# Editing a nanobody against an Oxalobacteraceae GTP cyclohydrolase

Target, GTP cyclohydrolase (possibly a single domain): MFIISFTYTKSASEIDPLLTAHRQYLQEHFASGSFVMSGRKVPRNGGIILVDAMERADVEAIMQEDPYFIGDVATYEITEFVPSMTAEILSSFQPVKQN

Starting nanobody: QVQLVESGGGLVQAGGSLRLSCAASGRTYIIHSMGWFRQAPGKEREFVAAIRLSRGNTYYADSVKGRFTISRDNAKNTVYLQMNSLKPEDTAVYYCAAGKINLGGSIDESTVQYWGQGTQVTVSS

Predicted starting complex, target first:
Amino acid sequence: MFIISFTYTKSASEIDPLLTAHRQYLQEHFASGSFVMSGRKVPRNGGIILVDAMERADVEAIMQEDPYFIGDVATYEITEFVPSMTAEILSSFQPVKQN
Amino acid sequence: QVQLVESGGGLVQAGGSLRLSCAASGRTYIIHSMGWFRQAPGKEREFVAAIRLSRGNTYYADSVKGRFTISRDNAKNTVYLQMNSLKPEDTAVYYCAAGKINLGGSIDESTVQYWGQGTQVTVSS
């Protein structure tokens, strides 16, 4: 699984016009199941997206579709991790057992 | 945006085997899961099998469990349905589908994002 962390590099006056398109972008990938969760950072300087995708290249392609990326209003970092333990409500993200 | 193309359908005798293929093209990086539905004449389309592409989890309808195996070739953006021990009641048009796996371990037909055109499987007695 992957975490996208983006941090704003522009002013609110440059970001705010992109908000509707950014929300539509999020909704597309939530509907597909690639996005599991998203939210704003604290302090409020960007956002985080939890992504279920096969490989980093897929996540990079999805990230490059973000209106915030296209508009160059944020920097992006991608972290990959392998879920080994989850709460019960997230058990579908646990590794497939090999026996 | 995404195109799904099925192949491998045909006529087979009961007890026989077929392997269906579904190749994805276009914006394939947006696909979370792929699977198969089937529709027999005069019946509703039903879920058969699904695979989550990121982790390889597989899910099956009870009617095909132990006889059908879904798999993926990552390099080819292709999923396969190996159908063994075929029965006349497996006769249907088989549709490839791209969508999200629900908590019940299937793809809800109403949430399928992309469909293939279907391939006919006929199992003679």

Numbering is sequential along each chain rather than by an antibody scheme. CDR1 faces target helices carrying Glu28, His29 and Glu65. CDR2 meets the target's Asp52–Met54 loop, Pro83 and the stretch from Ser92 onward, while CDR3 lies beside target Ser32 and Gly33.

All structures and outcomes here are model predictions, and experiments could disagree. Each trial edits the incumbent, the best design so far, and is compared with it. Edited residues always belong to the binder.

## Trial 1: His32→Ser

His32→Ser is predicted to strengthen binding and gives a new incumbent. In CDR1, histidine lay against target Gly33 and hydrogen-bonded to target Asp52. Serine stays on Gly33 but bonds to the backbone of target Ser32. Binder Ile30 gains backbone hydrogen bonds to target Ser32 and Ser34, although binder Arg55 loses those to target Phe93 and Gln94. The smaller side chain may let CDR1 settle closer.

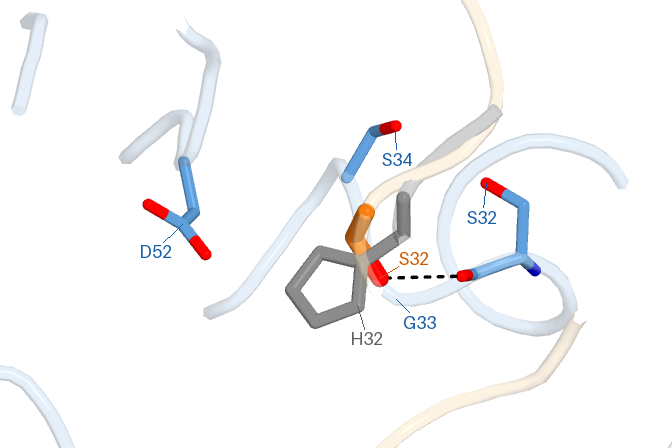
His32→Ser by target Ser32, Gly33, Ser34 and Asp52, with the old side chain gray, the new one orange and the target blue. Throughout, dashed lines are the polar contacts of just the one model drawn; the text counts only contacts that most of the models share.

## Trial 2: Arg55→Tyr

Arg55→Tyr outperforms in silico and is carried forward. Arginine at this CDR2 position rested on target Pro83. Tyrosine contacts both Pro83 and Pro95 and hydrogen-bonds to the backbone of target Met1. Aromatic rings stack well on proline, which probably suits this patch.

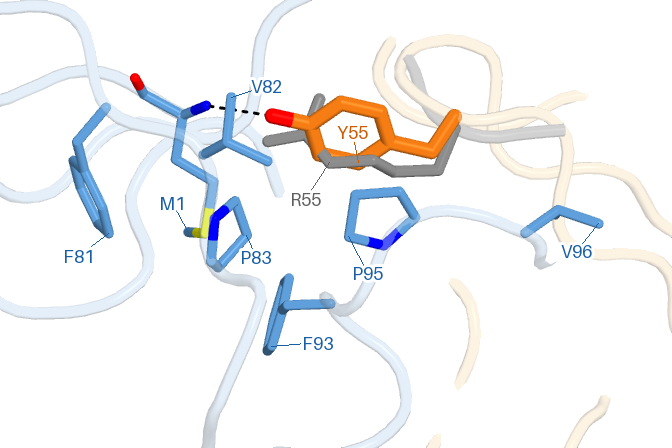
Arg55→Tyr among target Met1, Pro83, Phe93 and Pro95.

## Trial 3: Ile30→Val, Lys100→Arg, Gln113→Asn

With Ile30→Val, Lys100→Arg and Gln113→Asn, predicted binding is stronger, and all three join the incumbent. Valine keeps the contact with target His29 and the backbone bonds. In CDR3, arginine lies on target Gly33 as lysine did, while asparagine only grazes target Ser32, where glutamine packed. These contacts neither explain the gain nor single out an edit.

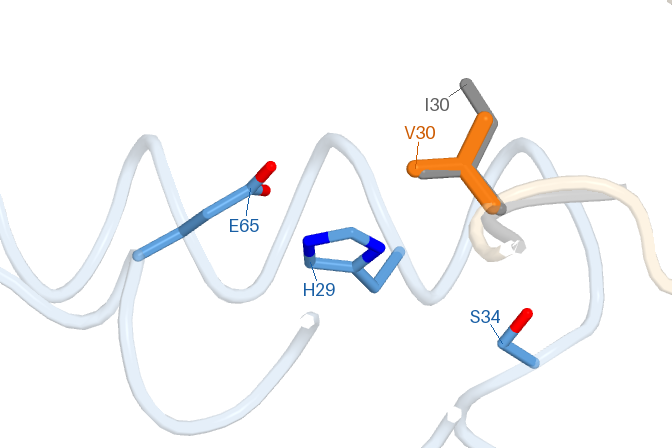
Ile30→Val near target His29, Ser34 and Glu65.

## Trial 4: Ser54→Pro

Ser54→Pro is predicted to be strongly deleterious, so serine stays. Its hydroxyl hydrogen-bonds to target Asp52, beside a contact with target Ala53. Proline touches target Asp52, Ala53 and Met54 but cannot donate a hydrogen bond. The extra packing apparently fails to compensate, and the ring may also strain CDR2.

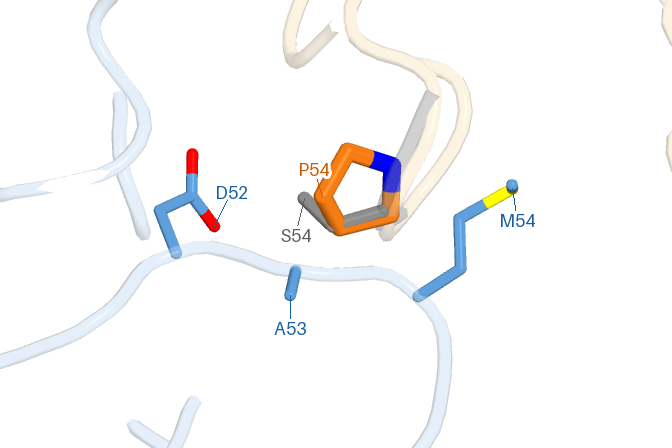
Ser54→Pro against target Asp52, Ala53 and Met54.

## Trial 5: Arg52→His, Tyr55→Met, Asn113→Ser

Combining Arg52→His, Tyr55→Met and Asn113→Ser makes the modelled interaction much weaker, and the set is dropped. Histidine replaces the salt bridge to target Asp52 with a hydrogen bond. Methionine contacts target Met1, Pro83 and Phe93 but loses Pro95 and the bond to Met1. Position 113 remains peripheral. Either CDR2 loss could be responsible.

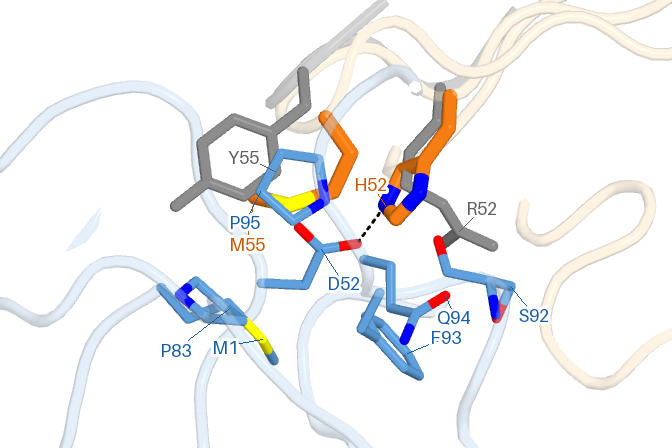
Tyr55→Met and Arg52→His near target Met1, Asp52, Pro83 and Phe93.

## Trial 6: Arg100→Ile

Arg100→Ile underperforms badly in silico and is discarded. Arginine reaches target Gly33, whereas isoleucine makes no lasting contact, and binder Ser32 also loses its packing on Gly33. A short, branched side chain probably lacks the reach.

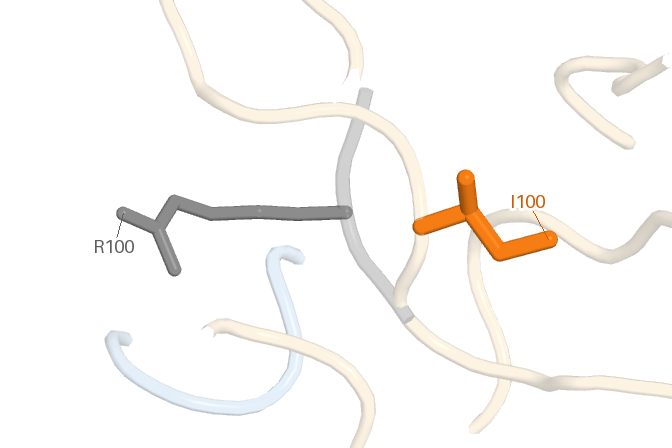
Arg100→Ile, with the old binder laid onto the new pose and no target residue close enough to draw.

## Trial 7: Tyr29→Phe, Tyr55→Asn, Leu103→Val

Together, Tyr29→Phe, Tyr55→Asn and Leu103→Val are predicted to weaken binding, leaving the incumbent unchanged. Phenylalanine keeps the packing on target Asp58, Ala61, Ile62 and Glu65 but lacks the hydroxyl that bonded to Glu65. Asparagine trades the Met1 bond and proline contacts for hydrogen bonds to the target's Ser92–Gln94 backbone. Valine sits more firmly on target Ile89 than leucine did. Losing either tyrosine could account for the result.

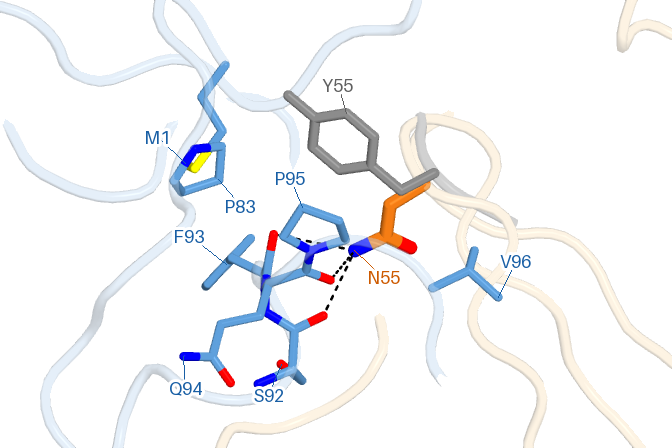
Tyr55→Asn near target Pro83, Ser92, Phe93, Gln94 and Pro95.

## Trial 8: Tyr59→Leu

Predicted binding is weaker with Tyr59→Leu, which is not kept. This CDR2 tyrosine only brushes target Ser92. Leucine has no steady partner, although binder Leu103 gains contact with target Phe93. Such small changes leave the cause unclear.

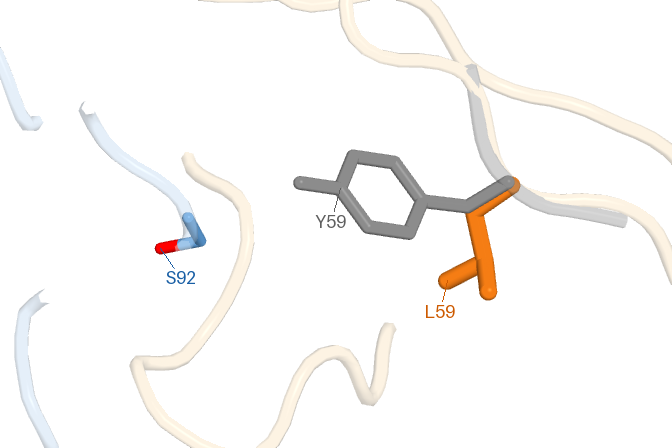
Tyr59→Leu beside target Ser92.

## Trial 9: Ser54→Ile

Ser54→Ile is predicted to weaken binding sharply, and the incumbent stands. The variant has no reliable placement on the target, so its contacts cannot be read. Like proline, isoleucine removes the hydroxyl that serves target Asp52, and its bulk may crowd the loop.

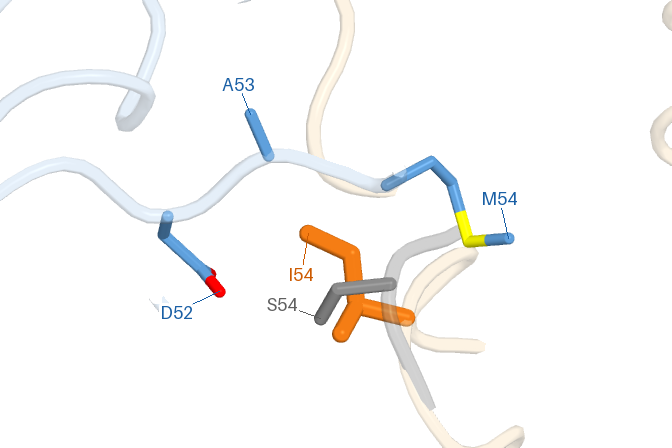
Ser54→Ile with target Asp52, Ala53 and Met54.

## Trial 10: Leu53→Tyr, Gly99→Thr, Asn113→Thr

Leu53→Tyr, Gly99→Thr and Asn113→Thr jointly underperform by a wide margin in silico and are set aside. In the incumbent, leucine rests on target Met54, while the two CDR3 residues skim target Ser32. The variant's binding mode is too uncertain to show which edit does the damage.

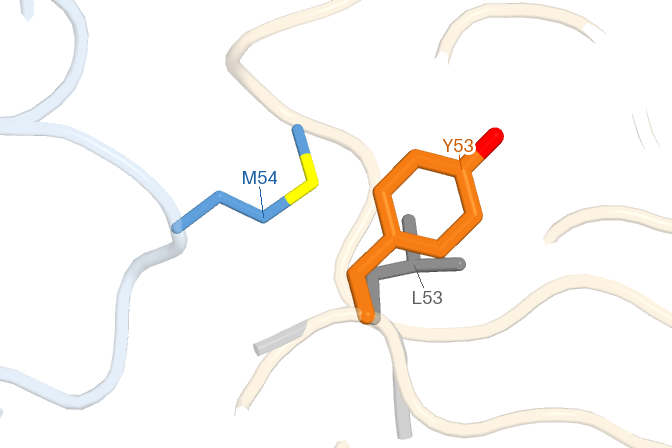
Leu53→Tyr with target Met54.

## Trial 11: Arg100→Leu

The modelled interaction gets much weaker with Arg100→Leu, so arginine remains. Leucine loses the contact with target Gly33, and a new bond from binder Ser32 to that residue's backbone does not rescue it. Both aliphatic replacements behave alike, suggesting a need for length, positive charge or both.

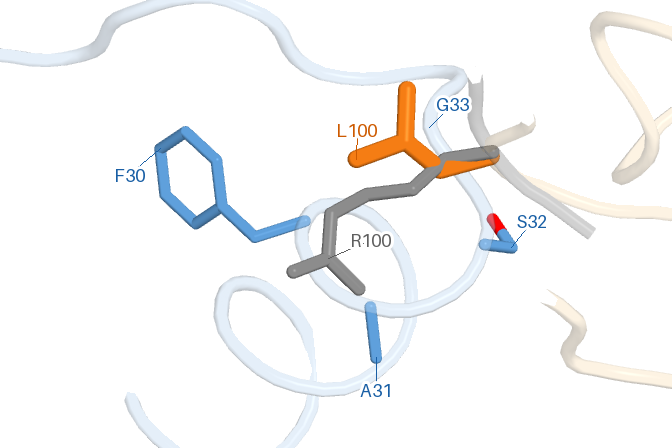
Arg100→Leu near target Phe30, Ala31, Ser32 and Gly33.

## Trial 12: Tyr29→Pro

Tyr29→Pro is predicted to be highly deleterious and is dropped. Tyrosine lies along the target's Asp58–Glu65 helix and hydrogen-bonds to Glu65. With proline, no convincing complex emerges. Removing both ring and hydroxyl, while constraining the CDR1 backbone, plausibly eliminates an anchor.

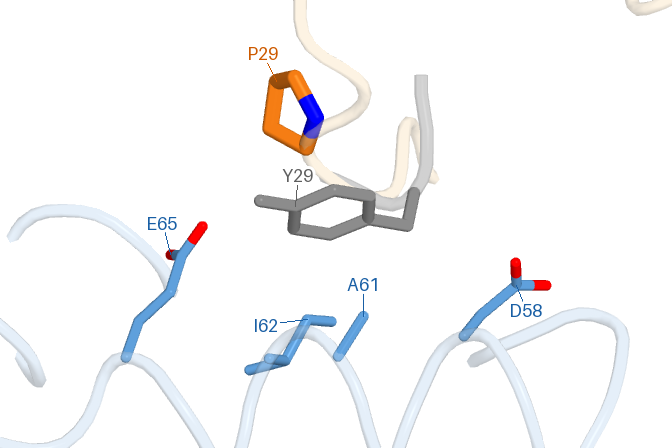
Tyr29→Pro laid onto the earlier design's pose, by target Asp58, Ala61, Ile62 and Glu65.

## Trial 13: Ser54→Arg, Tyr55→Arg, Asn113→Gln

For Ser54→Arg, Tyr55→Arg and Asn113→Gln, predicted binding is far weaker, and none is kept. The new Arg54 forms a salt bridge with target Glu80, Arg55 forms one with target Asp52, and Gln113 touches target Ala31. However, the serine's bond to Asp52 and the tyrosine's proline contacts disappear. New salt bridges apparently do not replace that fit, and three arginines close together in CDR2 may repel one another.

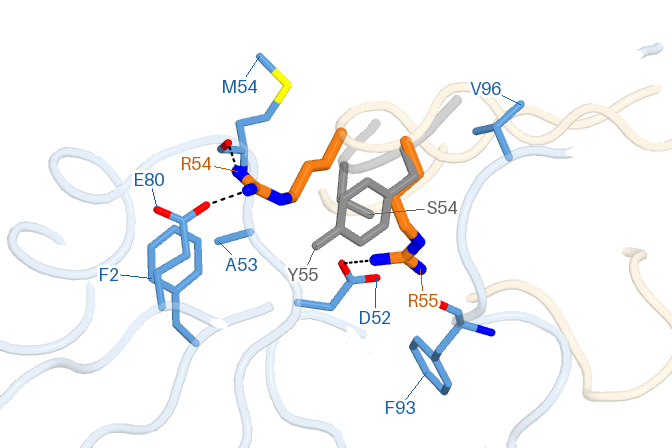
Tyr55→Arg and Ser54→Arg among target Phe2, Asp52, Met54, Glu80 and Phe93.

## Trial 14: Leu53→Met, Tyr55→Leu, Tyr59→Gly

The combination of Leu53→Met, Tyr55→Leu and Tyr59→Gly underperforms in silico and is not adopted. Methionine preserves the contact with target Met54. Leucine covers target Pro83, Phe93 and Pro95 but cannot bond to Met1. Glycine loses the light touch on target Ser92, and binder Asn57 comes away from target Val96. Hydrophobic packing at position 55 may be insufficient, though removing Tyr59 was also unfavorable in trial 8.

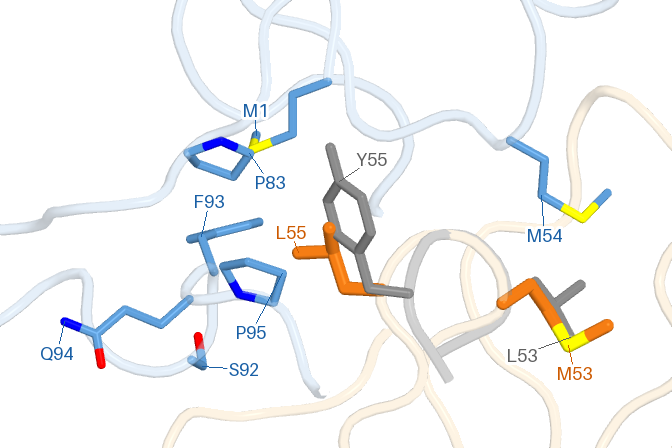
Tyr55→Leu and Leu53→Met near target Met1, Met54, Pro83 and Pro95.

## Trial 15: Leu53→Tyr

On its own, Leu53→Tyr is predicted to weaken binding greatly, so leucine stays. Leucine packs against target Met54, but the larger ring hardly meets it, suggesting a poor shape match. Binder Tyr55 gains a bond to the backbone of target Phe81 without offsetting the loss. This edit could be enough to explain trial 10.

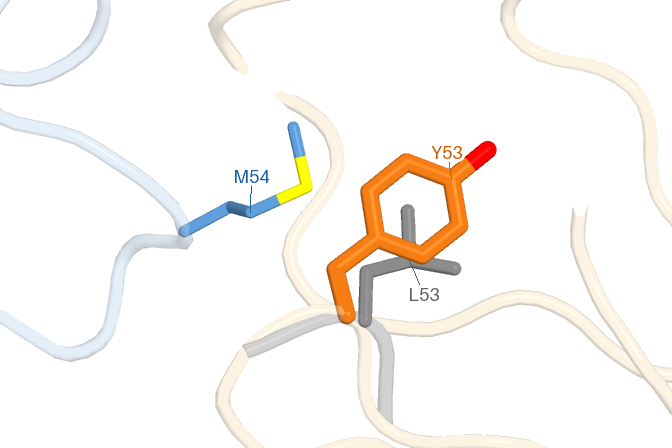
Leu53→Tyr beside target Met54.

## Trial 16: Arg27→Asp

Arg27→Asp leaves the modelled interaction much weaker and is discarded. This CDR1 arginine forms salt bridges with target Glu28 and Glu65, while aspartate holds no stable contact. Charge reversal removes both bridges and probably adds repulsion.

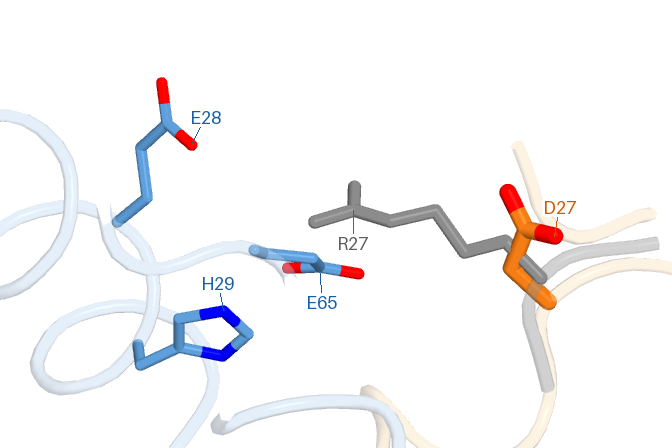
Arg27→Asp near target Glu28, His29 and Glu65.

## Trial 17: Ser54→Trp, Tyr55→Met, Arg100→His

As a set, Ser54→Trp, Tyr55→Met and Arg100→His are predicted to be severely deleterious, and the incumbent holds. They replace side chains that engaged target Asp52, the two prolines and Gly33, respectively. No dependable binding mode results, so their effects cannot be separated.

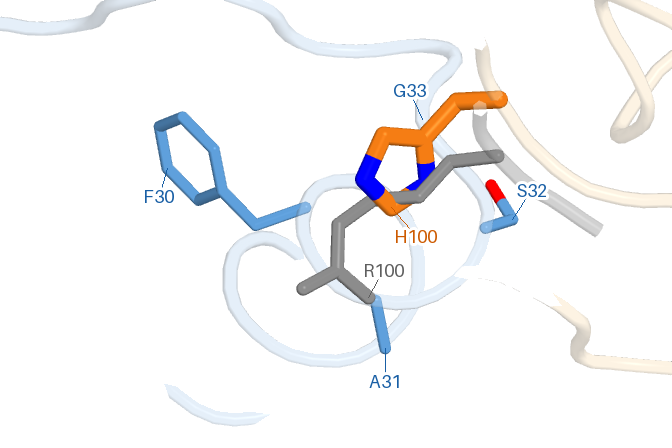
Arg100→His with target Phe30, Ala31, Ser32 and Gly33.

## Trial 18: Arg52→Tyr

Predicted binding is far weaker after Arg52→Tyr, which is not kept. Arginine pairs with target Asp52, bonds to the backbone of target Ser92 and lies against Phe93. The variant cannot be placed with confidence. A neutral, rigid ring probably cannot do all three jobs.

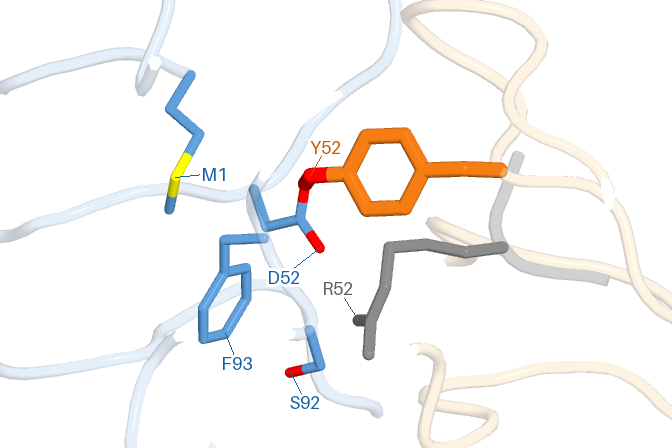
Arg52→Tyr with target Met1, Asp52, Ser92 and Phe93.

## The resulting design

The overall best is the trial 3 design, carrying Ile30→Val, His32→Ser, Arg55→Tyr, Lys100→Arg and Gln113→Asn. Its interface is confidently modelled, and its predicted binding is much stronger than the starting nanobody's.

Final sequence: QVQLVESGGGLVQAGGSLRLSCAASGRTYVISSMGWFRQAPGKEREFVAAIRLSYGNTYYADSVKGRFTISRDNAKNTVYLQMNSLKPEDTAVYYCAAGRINLGGSIDESTVNYWGQGTQVTVSS

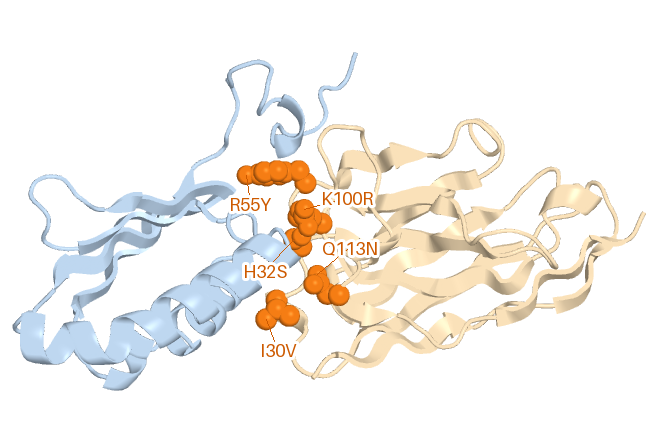
The final complex, with the target pale blue, the binder pale orange and side chains that differ from the start as orange spheres.

## What this target wants

In CDR1, the predictions favor a positive Arg27 between target Glu28 and Glu65, and an aromatic Tyr29 along the Asp58–Glu65 helix. They prefer serine to histidine at binder position 32, with the backbone of binder residue 30 bonding to target Ser32 and Ser34.

In CDR2, they favor binder Arg52 and a small, hydrogen-bonding Ser54, both engaging target Asp52. Binder Leu53 suits target Met54, and Tyr55 combines packing on target Pro83 and Pro95 with a bond to Met1. Binder Tyr59 is worth keeping despite its slight contact. In CDR3, a long, basic residue at position 100 reaches target Gly33.

The predictions argue against an acid at binder position 27, proline at 29 or 54, tyrosine at 52 or 53, bulk at 54, and leucine or isoleucine at 100. Extra contacts do not appear to pay when they displace these well-matched pairings.